# Mutating a nanobody against Wag31

The target is the cell wall synthesis protein Wag31 from Pseudonocardiaceae, and the sequence used here may be one domain of it. The site combines helical segments and loops, with alanines and phenylalanines lying among charged residues, many of them basic.

Target sequence: MPVTAFEARTRQFDRAPIGARGYHEPAVDAFLERVAATLDGDDDLSVSDVHNVAFAKAPLSKRGYDPAAVDAFLRDVEGTLAGLSQSSGYYIAPALEHTHNRKPLWRRR

The binder is a nanobody (VHH) of 122 residues.

Starting sequence: EVQLVESGGGLVQPGGSLRLSCAASGFTFSDFTMSWVRQAPGKGLEWIGEIGTNGITLYNPSLKSLVTISRDNSKNTLYLQMNSLRAEDTATYYCTADDPYSDGSDEGYDYWGQGTTVTVSS

All structures and outcomes here are computed predictions, and none has been tested by experiment. Numbering runs sequentially along each chain and follows no antibody scheme. Each trial is compared with the parent, the best design up to that point.

## Trial 1: p.Thr33Asp

Summary for p.Thr33Asp: predicted binding moves sharply downward. In the parent, Thr33 of CDR1 only grazes target Arg102. With aspartate there, the binder cannot be placed reliably, so there are no new contacts to read. The position may tolerate a charge poorly, despite the nearby arginine. Thr33 stays.

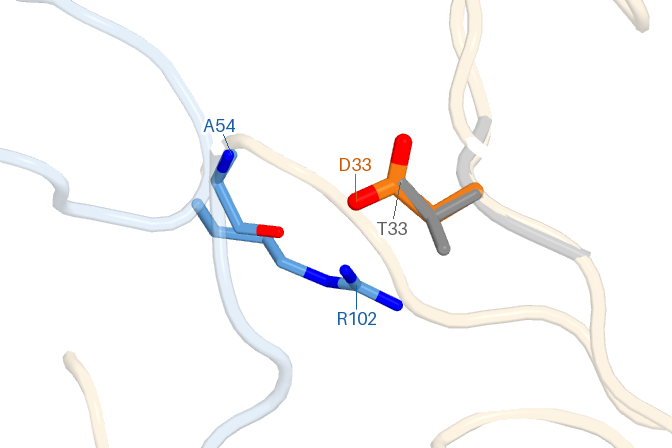
The p.Thr33Asp variant laid onto the parent's pose, with the old side chain gray, the new one orange, and target Ala54 and Arg102 blue. Throughout, dashed lines are the polar contacts of just the one model drawn; the text goes by what most predictions agree on, which may be fewer bonds.

## Trial 2: p.Ser105Ala

With p.Ser105Ala, the binder is predicted to bind the target more readily. This CDR3 residue loses its hydroxyl and trades a faint contact with target Arg21 for an equally faint one with target Gly19. Such marginal contacts do not explain the gain. The mutation is carried forward.

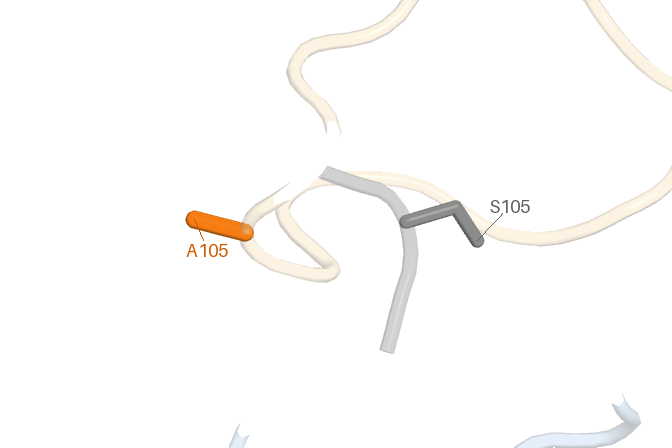
The p.Ser105Ala site, with the old binder laid onto the new pose and no target residue near enough to draw.

## Trial 3: p.Tyr101Ala

In a word, the prediction for p.Tyr101Ala is worse. Tyr101 in CDR3 brushes target Lys103, whereas alanine, lacking the aromatic ring, keeps no lasting contact with the target. The lost contact is too light to account convincingly for the decline. The parent keeps its tyrosine.

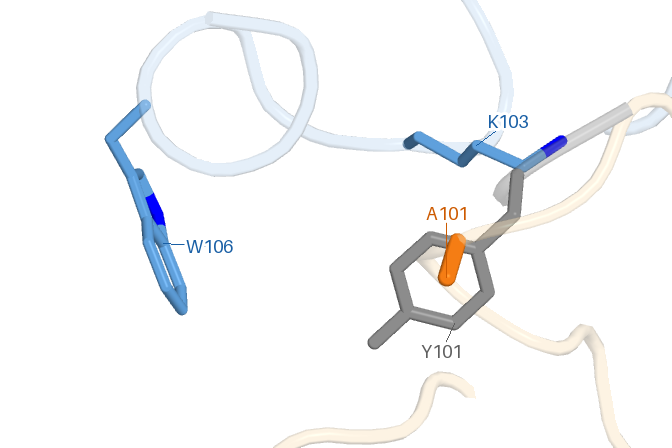
The p.Tyr101Ala site with target Lys103 and Trp106.

## Trial 4: p.Asp98Pro

Introduced into the binder, p.Asp98Pro compromises predicted affinity. Asp98 in CDR3 rests against target Ala56 and Arg102 and forms salt bridges with target Lys57 and Arg102. Proline retains only the packing against Arg102.

The binder also moves: its Phe32 meets target Lys103, its Trp47 meets target Ala30, and its Thr33 gains a backbone hydrogen bond to target Arg102. These additions apparently cannot offset the loss of a carboxylate beside basic residues, or perhaps proline's constraint on the backbone. The mutation is dropped.

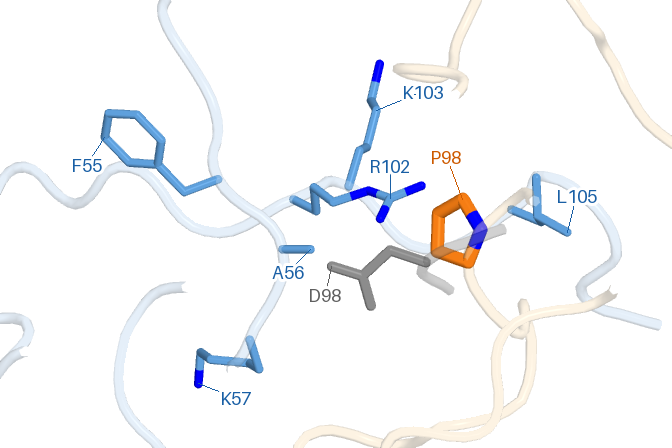
The p.Asp98Pro site with target Phe55, Ala56, Lys57, Arg102, Lys103 and Leu105.

## Trial 5: p.Leu58Ile

Summary for p.Leu58Ile: modelled binding moves steeply downward. Leu58 in CDR2 sits against a hydrophobic patch made of target Ala27, Ala30, Phe31 and Phe55, and isoleucine reaches the same residues. Next door, however, binder Thr57 loses its backbone hydrogen bond to target Arg34. Isoleucine branches closer to the main chain than leucine does, which may disturb the geometry that this bond needs. Leu58 stays.

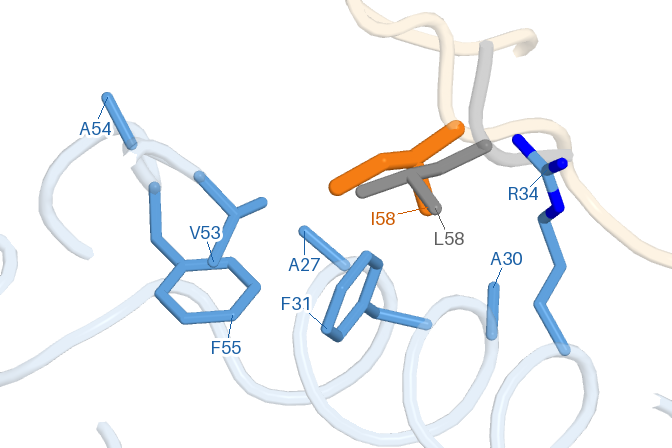
The p.Leu58Ile site with target residues including Ala27, Ala30, Phe31, Arg34 and Phe55.

## Trial 6: p.Pro100Glu

Carrying p.Pro100Glu, the binder is expected to bind about as before. Pro100 in CDR3 lightly touches target Arg102 and Lys103. Glutamate adds glancing contacts with target Lys57 and Pro104 but forms no salt bridge. In an altered pose, binder Phe27 and Phe32 lean on target Leu105, and binder Asn54 hydrogen-bonds to target Asp49. The extra contacts bring no clear benefit, and the parent is unchanged.

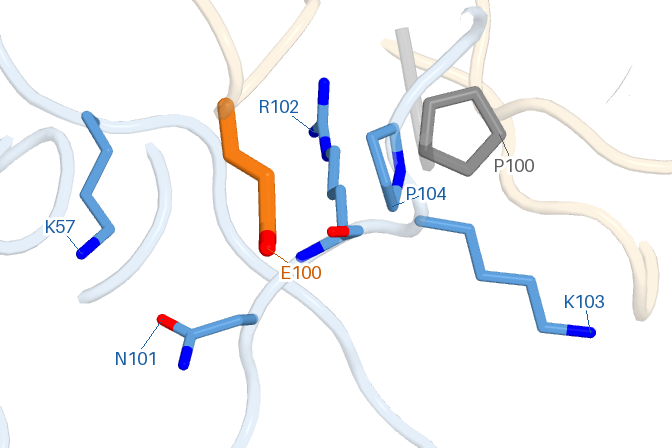
The p.Pro100Glu site with target Lys57 and Asn101 through Pro104, the old binder laid onto the new pose.

## Trial 7: p.Thr33Val

Summed up briefly, the prediction for p.Thr33Val is far better. Thr33 in CDR1 only skims target Ala54 and Arg102, while valine settles against target Ala54 and Ala56. The binder repositions, bringing its Pro100 against target Ala54 and its Tyr101 against target Arg102, while its Asp98 gives up the salt bridge to that arginine.

Valine has nearly the shape of threonine, with a methyl replacing the hydroxyl. A plausible reading is that the target's alanines favor a nonpolar partner, which need not shed tightly held water to lie against them. That would also fit the poor result with aspartate. The new parent carries both Val33 and Ala105.

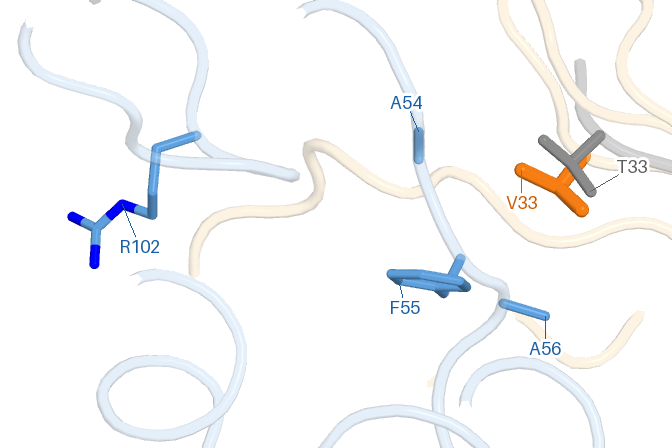
The p.Thr33Val site with target Ala54, Phe55, Ala56 and Arg102.

## Trial 8: p.Asp103Tyr

Introduced into this parent, p.Asp103Tyr roughly conserves computed affinity. Asp103 in CDR3 lies against target Arg108 and forms a salt bridge with it. Tyrosine leans on target Arg102 instead. Either the new packing compensates for the lost charge pair, or that pair contributes little. The mutation is not kept.

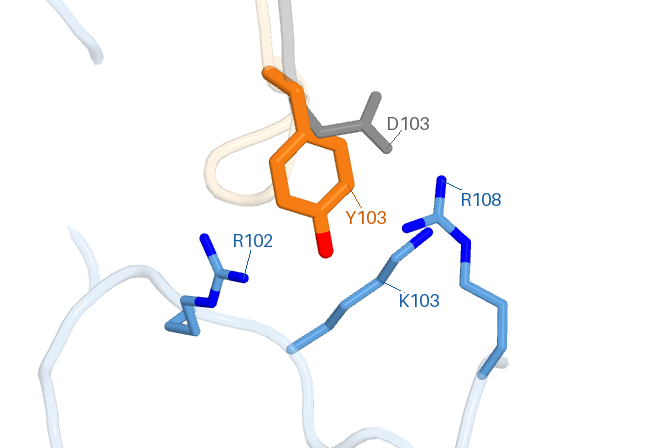
The p.Asp103Tyr site with target Arg102, Lys103 and Arg108.

## Trial 9: p.Tyr101Arg

Summary for p.Tyr101Arg: predicted binding shows no clear movement. In the current parent, Tyr101 of CDR3 lies along target Asn101, Arg102 and Lys103. Arginine merely grazes target Leu105, and binder Ser102 loses its hydrogen bond to target Lys57. The ring therefore seems dispensable here, although alanine was unfavorable in an earlier parent. Tyr101 stays.

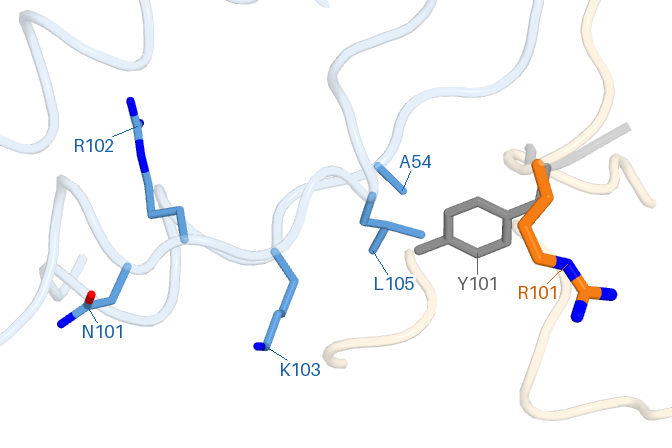
The p.Tyr101Arg site with target Ala54, Asn101, Arg102, Lys103 and Leu105.

## Trial 10: p.Asp110Ser

With p.Asp110Ser, the binder is modelled to bind much as before. This CDR3 position exchanges a salt bridge with target Arg21 for a hydrogen bond to it. Also lost are the hydrogen bond from binder Asp98 to the backbone of target Lys57, the packing of binder Tyr101 against target Arg102, and the salt bridge from binder Asp103 to target Arg108. A neutral polar partner may be enough for Arg21. The parent is retained.

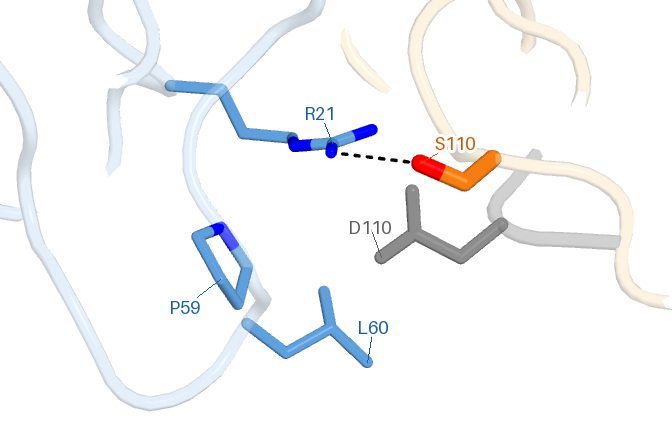
The p.Asp110Ser site with target Arg21, Pro59 and Leu60.

## Trial 11: p.Ala105Lys

In a word, the computed effect of p.Ala105Lys is neutral. Ala105 in CDR3 just reaches target Gly19, and the longer, positively charged lysine finds no stable partner. Binder Tyr101 comes away from target Arg102 and Lys103, and binder Asp103 loses its salt bridge to target Arg108. Tolerance of so different a side chain suggests that position 105 lies at the edge of the interface. Ala105 stays.

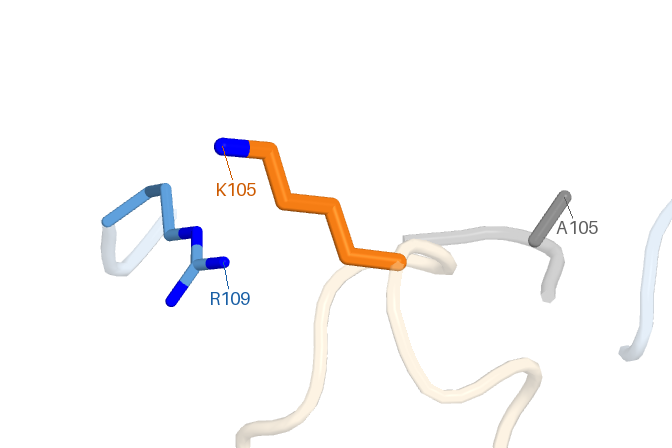
The p.Ala105Lys site with target Arg109, the old binder laid onto the new pose.

## Trial 12: p.Asp31Trp

Placed in CDR1, p.Asp31Trp leaves predicted affinity about where it was. The salt bridge from binder Asp31 to target Lys103 gives way to tryptophan resting on target Arg107. New salt bridges join binder Asp98 to target Arg21 and binder Asp99 to target Arg107, while binder Ser102 and Asp103 lose their respective bonds to target Lys57 and Arg108. Gains and losses may cancel, and the mutation is set aside.

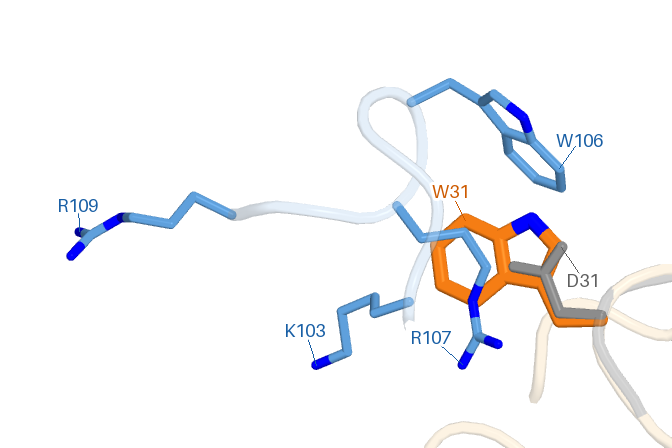
The p.Asp31Trp site with target Lys103, Trp106, Arg107 and Arg109.

## Trial 13: p.Thr57Glu

Summary for p.Thr57Glu: modelled binding stays about level. Thr57 in CDR2 makes a backbone hydrogen bond to target Arg34, and glutamate preserves it without adding a salt bridge. A bond made through the main chain can survive a change of side chain, which probably explains the tolerance. Elsewhere, binder Asp103 again loses its pairing with target Arg108. Thr57 stays.

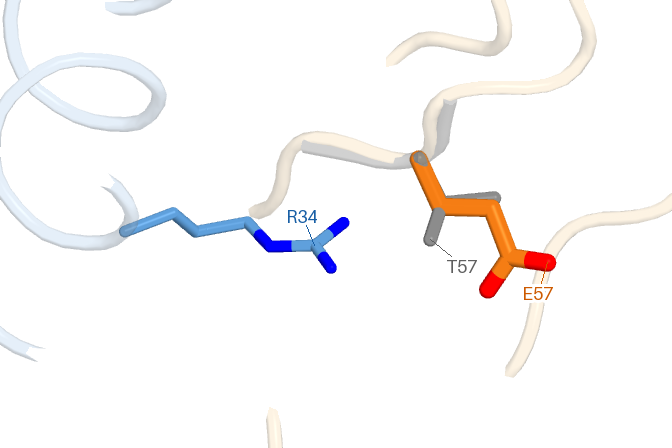
The p.Thr57Glu site with target Arg34.

## Trial 14: p.Tyr101Ser

Bearing p.Tyr101Ser, the binder is predicted to bind about as readily as the parent. The CDR3 tyrosine's packing against target Asn101, Arg102 and Lys103 disappears, and serine holds no consistent contact. Binder Ser102 and Asp103 also lose their respective bonds to target Lys57 and Arg108. As with arginine, this parent appears to manage without the ring. The contrast with alanine could reflect the different parent, but no trial separates that from the side chain itself. The mutation is not kept.

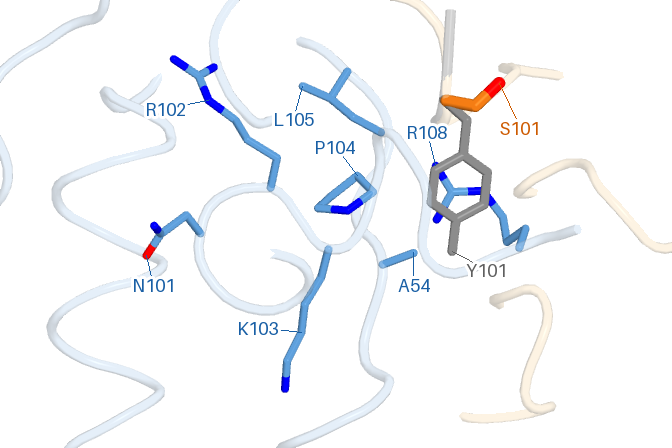
The p.Tyr101Ser site with target Ala54, Asn101 through Leu105, and Arg108.

## Trial 15: p.Pro100Ser

Put in one word, the prediction for p.Pro100Ser is worse. Pro100 in CDR3 sits against target Ala54, whereas serine only brushes target Trp106 and Arg108. The pose changes, and binder Gly108 gains a backbone hydrogen bond to target Arg21. Binder Tyr101 loses its packing against target Arg102, and binder Ser102 and Asp103 lose their bonds to target Lys57 and Arg108.

Each of those neighboring losses also occurs in neutral trials, so the likelier cause is the missing contact with target Ala54 or a more flexible loop. Glutamate was tolerated here, but in a parent whose proline did not yet rest on Ala54. Pro100 stays.

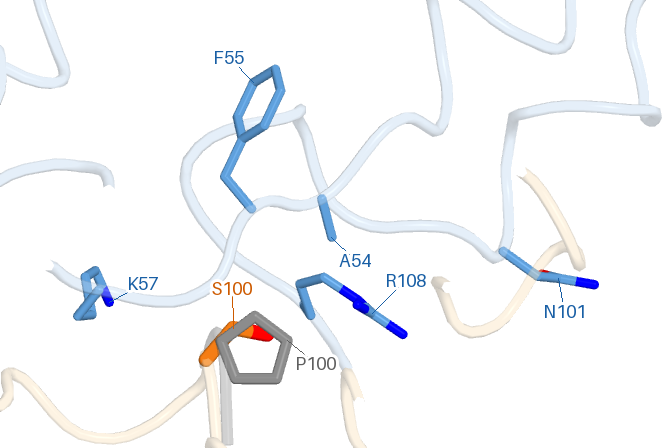
The p.Pro100Ser site with target Ala54, Phe55, Lys57, Asn101 and Arg108.

## Trial 16: p.Asp110Thr

Introduced into CDR3, p.Asp110Thr gives an expected affinity that is essentially conserved. Like serine, threonine replaces the salt bridge to target Arg21 with a hydrogen bond. Binder Asp98 picks up a salt bridge to that arginine, which may compensate. Binder Asp98 and Ser102 lose their hydrogen bonds to target Lys57, and binder Asp103 its salt bridge to target Arg108. The parent is retained.

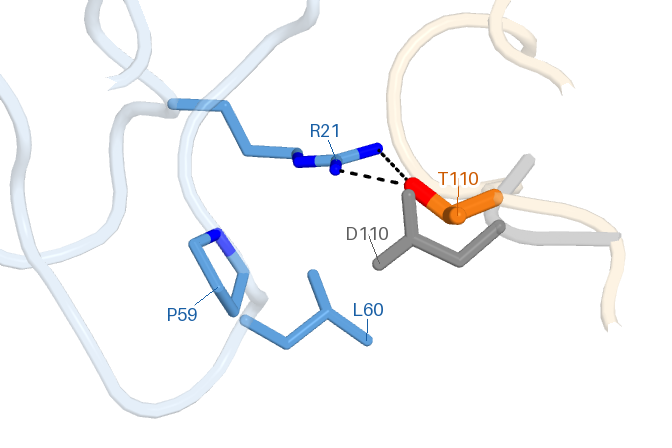
The p.Asp110Thr site with target Arg21, Pro59 and Leu60.

## The design with p.Thr33Val and p.Ser105Ala

The best design overall carries p.Thr33Val and p.Ser105Ala. It is predicted to be far better than the starting nanobody, and its interface is modelled with confidence.

Final sequence: EVQLVESGGGLVQPGGSLRLSCAASGFTFSDFVMSWVRQAPGKGLEWIGEIGTNGITLYNPSLKSLVTISRDNSKNTLYLQMNSLRAEDTATYYCTADDPYSDGADEGYDYWGQGTTVTVSS

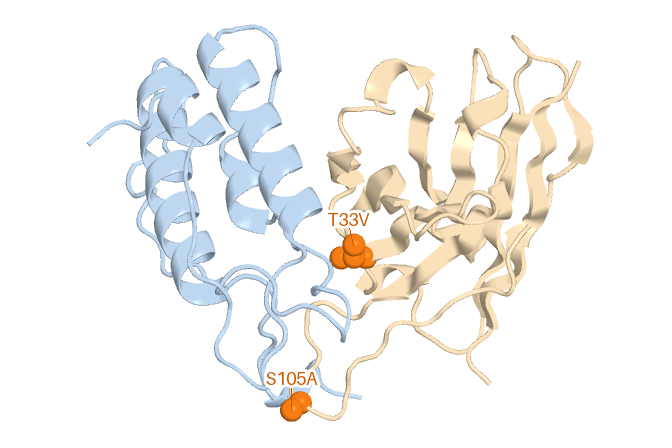
The whole final complex, with the target pale blue, the binder pale orange, and binder Val33 and Ala105 as orange spheres.

## What the predictions favor against Wag31

The predictions favor closely fitted nonpolar side chains on the target's alanines and phenylalanines. Valine is preferred at binder position 33, against target Ala54 and Ala56, and with it in place proline is preferred over serine at position 100. Binder Leu58 covers target Ala27, Ala30, Phe31 and Phe55, beside a backbone hydrogen bond to target Arg34 that either threonine or glutamate can supply from binder position 57. Binder Trp47, Asn54 and Ile56 add packing, but no trial varies them.

Among the polar positions, the predictions favor keeping binder Asp98 near target Ala56 and Lys57, although proline is the only alternative tried. The salt bridges from binder Asp31, Asp103 and Asp110 can each be exchanged for other contacts with little effect, and Tyr101 is replaceable by arginine or serine in the final design. At binder position 105, alanine is favored over serine for no evident structural reason, and lysine does about as well as alanine.

The binder changes to avoid, on these predictions, are above all aspartate at 33 and isoleucine at 58, followed by proline at 98, serine at 100 and, at least alongside Thr33, alanine at 101.